# Side-chain substitutions in a minibinder against a DUF4303 protein

The target is a bacterial DUF4303 domain-containing protein.

Target sequence: MDFQVLQLKIEAAARAAFEQVRNKYAGQSFCGYALYSDSDAITVCPAVNSTDHLNKMIAGDPDDAIYYRWSPGEWDHEFEGAECFKDISNLLYNEVMSMQSAERHRDYKEKVYECCVAALESLKKEGFFSDMSESGVLVFTVSDDTNALECDWIARLNRNELAQEFQNWIGG

Starting minibinder sequence: GLTVAELRFRDKKLLARGSFRAMLEIIPEDKREAVGEFLEANIDAIFDGTSDWEANMARIREILNS

This is the structural model for those sequences.
């Protein structure tokens, strides 16, 4: 698999997915954008959080504000734009189904996850997320026990004060 | 209230179901129910980091070829 091409495909899909959400919900303020994958690296999916949704969740459970900020599964636009990733997930699925060793699969997973983080970094450098709220977060995560990796990924994607918030919460 | 670990677990299960939705859209329609049932029956194995790649792939291939 050509991972430079994969990264460009993920970047284009992530752009298209967020543009669909922005257009559908043109009056909303957004405070989070995420990509997520699974423990076998078969899928890539998007999620978006609106400022109104974050405030509503915090008002209902103020002791867990950091959870609601950083947890894409709780976001109001989770999975919206996922159709933009259908061709990518099909490529990933076919690659995984053709693999014959756990070692090759582990190396593949690491490269897929890196493509997702690097795609979000590239979009950030372009100013693509400049219209998000000042405390807006960028997240890559996996439905797996990956706390240490997620701390590293969040530190790459977010300014230091936000990244420190997540790291302190996870360690706390 | 929930601990940090319990909250992380809640989020990870929600995301796993999103990934299941995405995977089911790329497999043949007549196999989606059987693959979906396998994924739901094995959702907890996703979180303990003990994904037996060979066994999971063999079972999914078996369902797809049935």
């Amino acid at each position: 698999m050509d991972f430079q091409v994969l990264q460009l495909k993920i970047e284009a899909a992530a752009r298209a997915a967020f543009e669909q959400v922005r257009n559908k919900y043109a009056g909303q303020s957004f405070c989070g954008y995420a990509l997520y994958s699974d423990s076998d690296a078969i899928t890539v999916c998007p999620a978006v959080n609106s400022t109104d949704h974050l405030n509503k969740m915090i008002a209902g459970d103020p002791d867990d504000a950091i959870y609601y900020r950083w947890s894409p599964g709780e976001w109001d636009h989770e999975f919206e734009g996922a159709e933009c990733f259908k061709d990518i997930s099909n490529l990933l699925y076919n690659e995984v189904m053709s693999m014959q060793s756990a070692e090759r699969h582990r190396d593949y997973k690491e490269k897929v996850y890196e493509c997702c983080v690097a795609a979000l970094e590239s979009l950030k450098k372009e100013g693509f997320f400049s219209d998000m709220s000042e405390s807006g977060v960028l997240v890559f995560t996996v439905s797996d026990d990956t706390n240490a990796l997620e701390c590293d990924w969040i530190a790459r994607l977010n300014r230091n004060e936000l990244a420190q918030e997540f790291q302190n919460w996870i360690g706390g | 209230g929930l601990t940090v670990a319990e909250l992380r677990f809640r989020d990870k299960k929600l995301l796993a179901r999103g990934s299941f939705r995405a995977m089911l859209e790329i497999i043949p329609e007549d196999k989606r129910e059987a693959v979906g049932e396998f994924l739901e029956a094995n959702i907890d194995a996703i979180f303990d980091g003990t994904s037996d790649w060979e066994a999971n792939m063999a079972r999914i291939r078996e369902i797809l070829n049935s």

All structures here are computed, and every effect on binding is a prediction that has not been checked by experiment.

## The C-terminal half of helix 1, and helix 3

The binder substitution I26K is predicted to weaken binding relative to the starting design, which remains the parent sequence. Lysine lies against the same target residues as isoleucine: S89, N90 and Y93, all on one helix. With the partners unchanged, the likely cost is chemical, since a charged group replaces hydrocarbon beside an aromatic ring and finds no salt bridge in return.

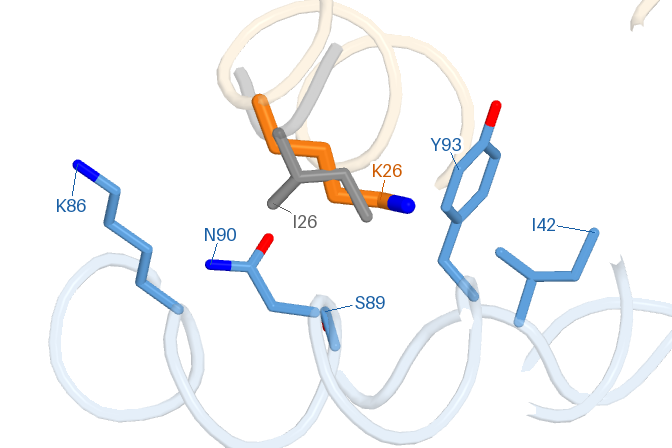
Binder substitution I26K, with the old side chain in gray, the new one in orange, and target residues including S89, N90 and Y93 in blue. Only one of the repeated predictions is pictured each time, with dashes for its possible hydrogen bonds; the discussion ignores those that don't recur across predictions.

Earlier in helix 1, S19P is computed to be unfavorable. Serine hydrogen-bonds to target T43, whereas proline only rests against target Y36, D38 and T43. Binder A22 also loses touch with target F79. The missing bond and proline's tendency to distort a helix probably outweigh the packing gained elsewhere.

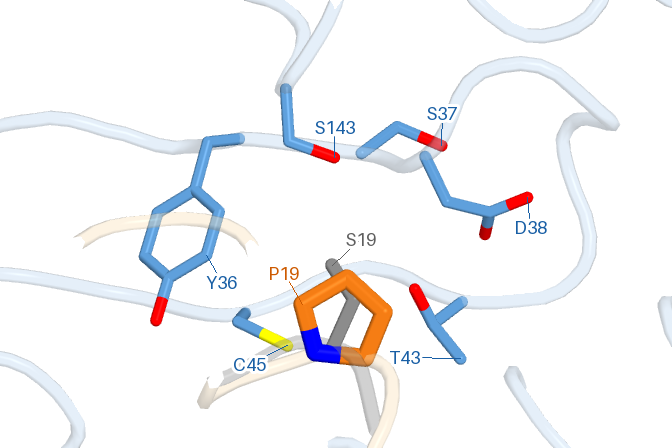
Binder substitution S19P beside target Y36, D38 and T43.

In helix 3, I60R is predicted to be tolerated, with no clear gain. Arginine preserves the contact that isoleucine makes with target M97 and adds a salt bridge to target D40. That attraction may only repay the cost of taking the charges partly out of water. A mutant that merely matches the parent sequence is not carried forward.

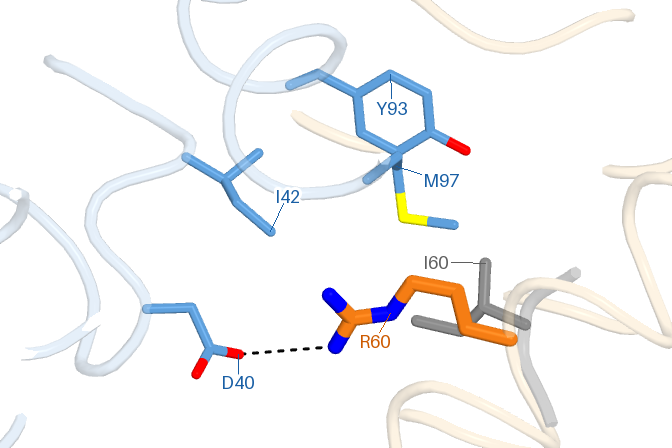
Binder substitution I60R with target D40, I42, Y93 and M97.

G18S is expected to leave affinity about the same. Glycine in this part of helix 1 only grazes the target, while serine reaches target Y36 and F79 and hydrogen-bonds to target E78. There appears to be room for a small side chain, although the added contacts bring no evident benefit.

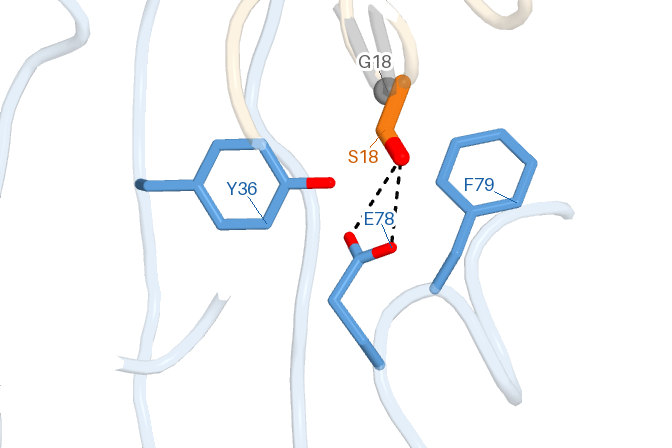
Binder substitution G18S near target Y36, E78 and F79.

## The middle of helix 1, and helix 2

The D11P mutant is predicted to be damaging. Aspartate sits against target Y67 and S71 and hydrogen-bonds to the backbone of target G73, and proline retains only the packing. Nearby, binder R8 loses its hydrogen bond to target N147, and binder R10 lets go of target Y67, suggesting that proline disturbs this stretch of helix.

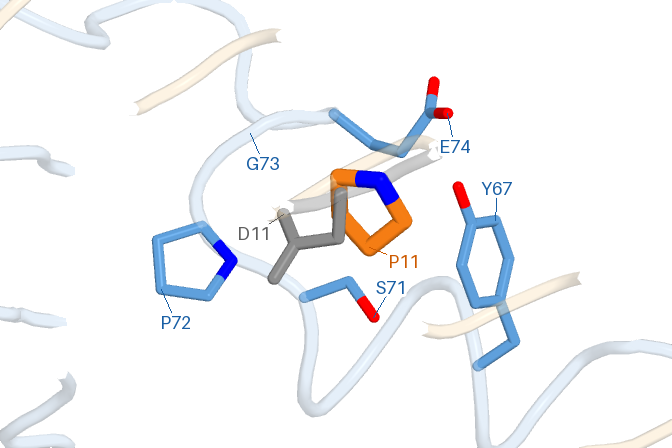
Binder substitution D11P with target Y67, S71 and G73.

At the same position, D11S is predicted to be harmless but no improvement. Serine still touches target Y67 but gives up target S71 and the bond to target G73, so that bond seems dispensable. Adjustments elsewhere may compensate: binder K12 trades a hydrogen bond to target T141 for one to target T146, and binder R21 gains a salt bridge with target E78.

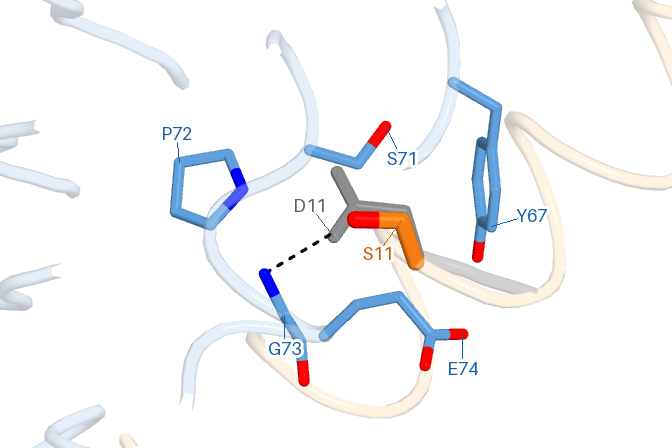
Binder substitution D11S with target Y67, S71 and G73.

F47Y, in helix 2, is computed to be neutral. Phenylalanine contacts target S143, at the end of a strand, and tyrosine contacts the adjoining target loop residue D144 instead. The added hydroxyl makes no hydrogen bond to the target, which may be why either ring serves.

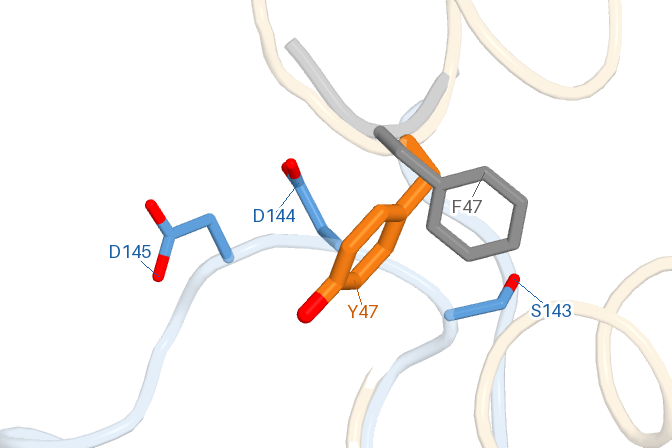
Binder substitution F47Y beside target S143, D144 and D145.

## Along the binding face of helix 1

I26L is predicted to strengthen binding, and this mutant becomes the parent sequence. Leucine meets target S89, N90 and Y93 just as isoleucine does, so the contacts alone do not explain the gain. Leucine branches one carbon farther from the backbone, which generally suits a helix better and may also fit this surface more closely.

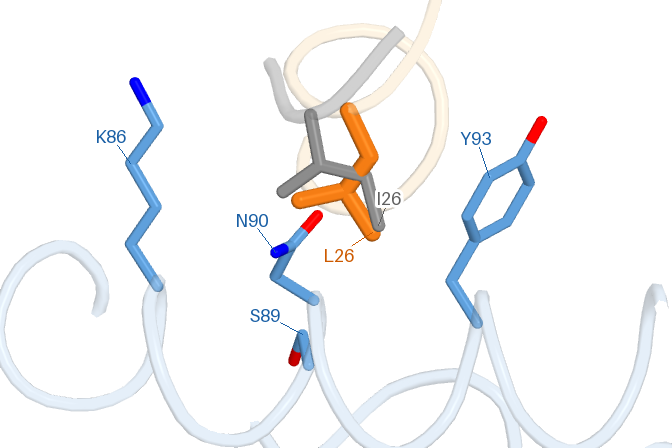
Binder substitution I26L against target S89, N90 and Y93.

Against the new parent sequence, L26Y is computed to be strongly unfavorable. Tyrosine keeps target S89 and N90, and it touches target K86 and hydrogen-bonds to its backbone, but leucine's contact with target Y93 is gone. The ring seems too large for the space leucine occupies, and the new bond appears to be poor compensation.

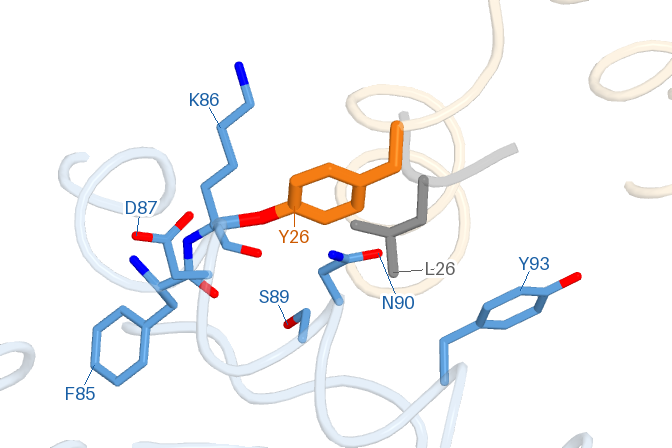
Binder substitution L26Y with target K86, S89, N90 and Y93.

R21L is expected to reduce affinity sharply. Both side chains lean on target F79, but in the mutant, binder S19 loses its hydrogen bond to target T43 and binder F47 parts from target D144. Arginine's length and its charge near target E78 may help seat the helix in a way that a purely hydrophobic residue cannot.

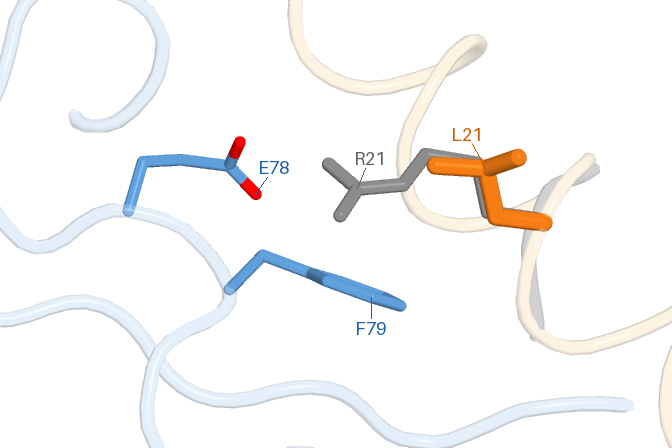
Binder substitution R21L beside target E78 and F79.

D11A is predicted to be highly damaging. Alanine scarcely reaches target Y67 and S71 and lacks aspartate's bond to target G73, while binder K12 loses its hydrogen bonds to target T141 and the V142 backbone. Serine is tolerated without the G73 bond, so that loss is not a sufficient explanation. Weaker packing on target Y67, together with the disturbance of binder K12, is a more plausible cause.

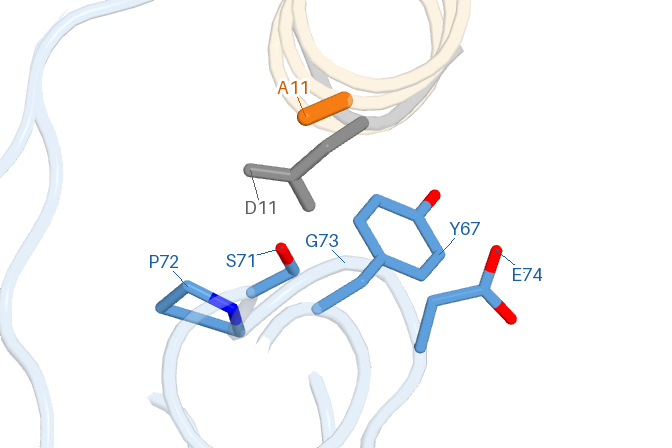
Binder substitution D11A with target Y67, S71 and G73.

The charge reversal K12D is predicted to be harmful. Lysine hydrogen-bonds to target T141 and to the backbone of target V142 and D144, and it forms a salt bridge with target E150. Aspartate retains only the contact with target S143. It is probably too short for this site, and its charge is ill suited to backbone carbonyls and acidic neighbors.

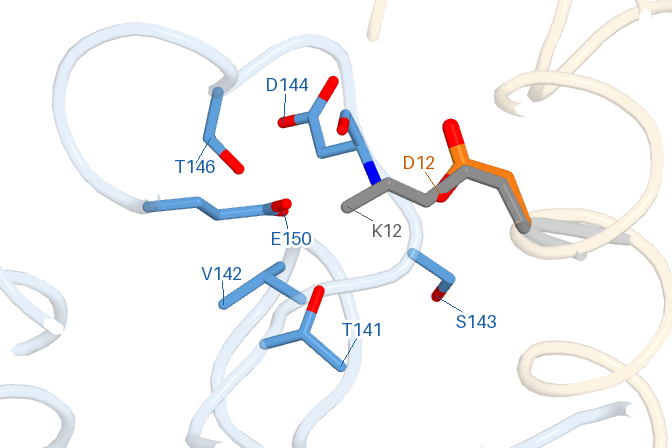
Binder substitution K12D among target T141, V142, S143, D144 and E150.

For L7M, the predicted effect is neutral. Methionine covers target Y67 and W169 as leucine does and also reaches target D64, but binder R10 loses its packing and hydrogen bond with target Y67. The gain and loss may offset each other, and leucine stays.

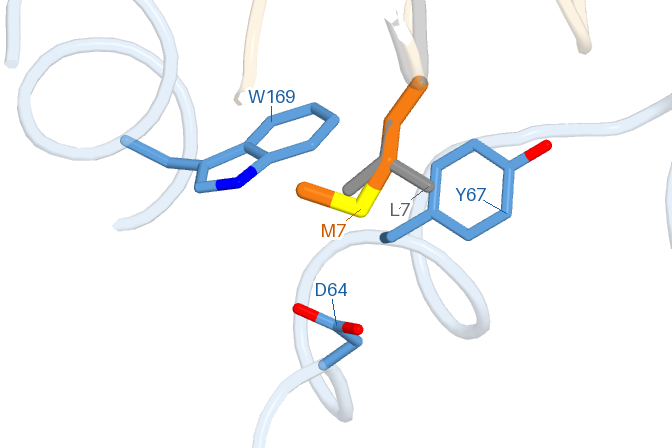
Binder substitution L7M with target D64, Y67 and W169.

L26T is predicted to weaken binding. Where leucine spans target S89, N90 and Y93, threonine touches only S89. A shorter, more polar side chain presumably leaves too much of the target helix uncovered.

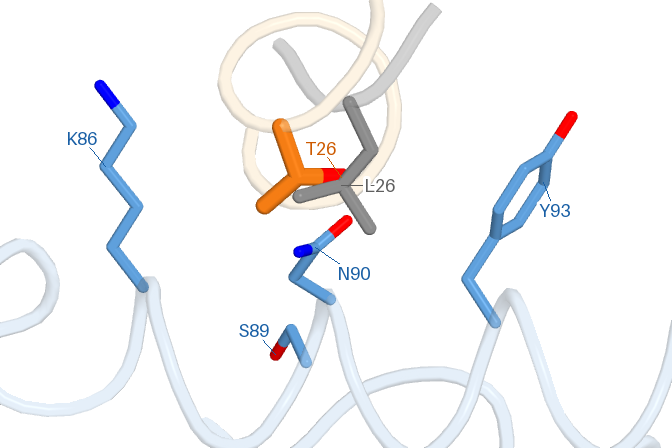
Binder substitution L26T near target S89, N90 and Y93.

R21Q is computed to be unfavorable, though less so than R21L. Glutamine maintains arginine's contact with target F79, and binder F47 again separates from target D144. Because neither replacement loses F79, that contact does not account for the preference for arginine. Glutamine may preserve some useful polarity while lacking the full reach and positive charge.

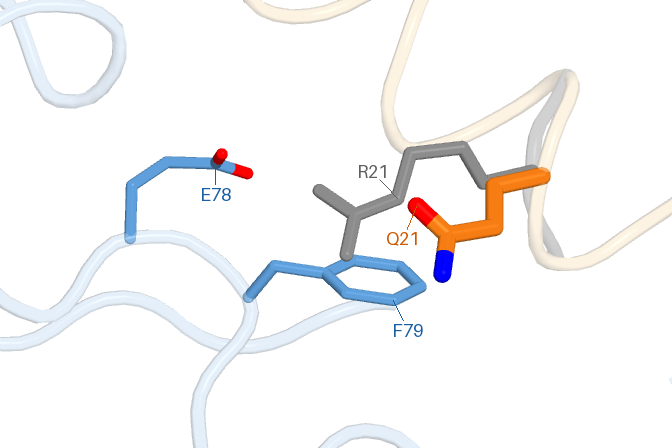
Binder substitution R21Q beside target E78 and F79.

## Helix 3 and the surface around target Y93

N56R is predicted to be advantageous and joins I26L in the parent sequence. Asparagine at this helix 3 position has no consistent contact with the target, whereas the longer arginine forms a salt bridge with target loop residue D40. This pairing probably supplies the gain, even though binder M57 loses contact with target M97. I60R reaches the same aspartate without benefit, which suggests that the value of a salt bridge depends on its geometry and on the residue given up to make it.

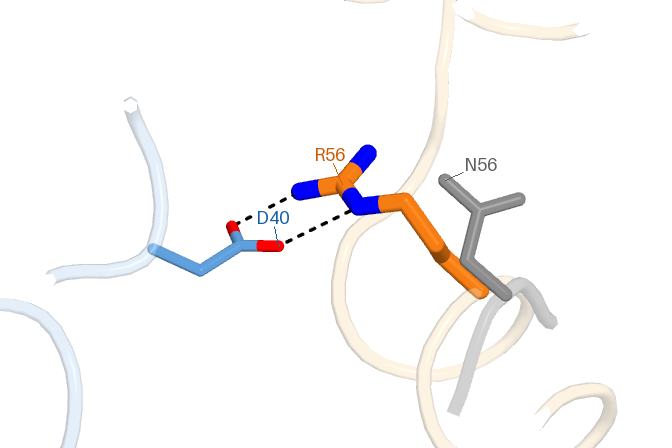
Binder substitution N56R with target D40.

Back in helix 1, M23F is predicted to be tolerated, without improving on the parent sequence. Phenylalanine takes over methionine's contacts with target I42 and Y93, so this patch seems to accept either hydrophobic shape. Binder S19 loses its hydrogen bond to target T43 here too, implying that this loss alone does not explain S19P or R21L.

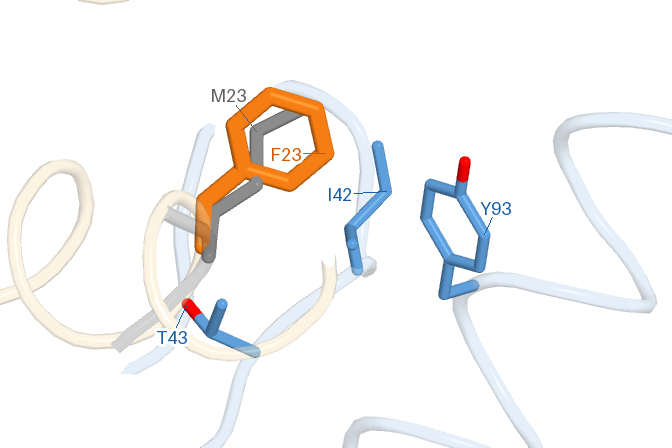
Binder substitution M23F with target I42, T43 and Y93.

Little change in affinity is expected from W53F, in helix 3. Tryptophan lies along target M99, S101, A102 and H105 and hydrogen-bonds to the histidine. Phenylalanine cannot make that bond but settles against target D40, V96, M99 and H105, while binder E54 gains a hydrogen bond to the backbone of target A102. The two arrangements appear comparable, and tryptophan is retained.

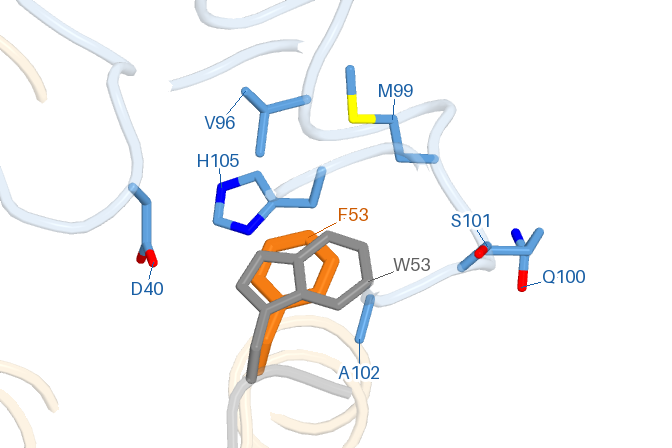
Binder substitution W53F among target D40, V96, M99, A102 and H105.

L26G is predicted to be damaging. Removing the side chain replaces leucine's packing across target S89, N90 and Y93 with a glancing contact at N90. Glycine also tends to destabilize helices, so both lost packing and added flexibility may contribute.

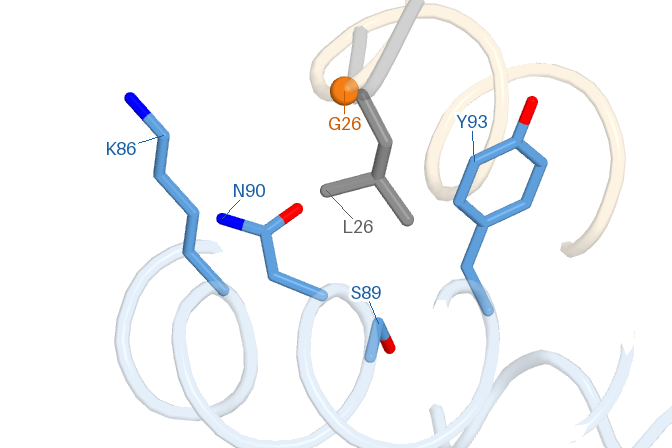
Binder substitution L26G near target S89, N90 and Y93.

## The interface as a whole

The best design in the series is I26L/N56R, which is predicted to be much more favorable than the starting design.

Final minibinder sequence: GLTVAELRFRDKKLLARGSFRAMLELIPEDKREAVGEFLEANIDAIFDGTSDWEARMARIREILNS

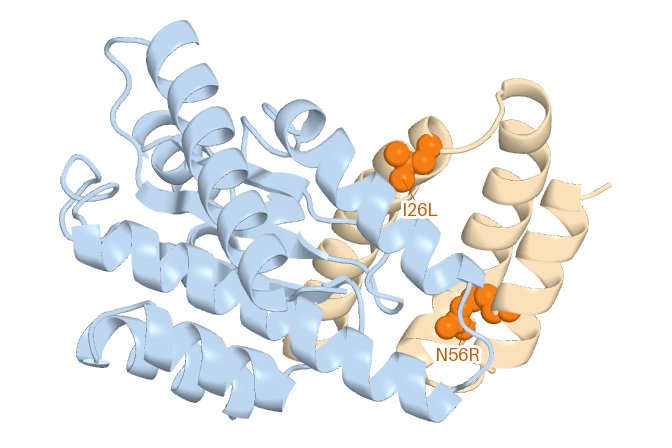
The final complex, with the target in pale blue, the binder in pale orange, and the side chains introduced by I26L/N56R as orange spheres.

The predictions favor a binder whose first helix carries most of the interface, with long, positively charged side chains near the target's acidic residues. Binder K12 engages target E150 and the nearby backbone, and arginine is preferred over leucine or glutamine at binder position 21, beside target E78 and F79. From helix 3, binder R56 adds a salt bridge to target D40. Binder R8 and R10 also form salt bridges in the model, although no mutant tests them directly.

Against target S89, N90 and Y93, the predictions favor a medium-sized aliphatic residue at binder position 26, with leucine ahead of isoleucine. Binder position 11 does best with a small polar residue, aspartate or serine, that stays in contact with target Y67. Binder positions 7, 23, 47 and 53 are more permissive, each accepting the similar hydrophobic or aromatic residue tried there.

The choices to avoid, by these predictions, are proline at binder position 11 or 19, alanine at 11, a negative charge at 12, loss of the arginine at 21, and a charged, small or bulky aromatic residue at 26.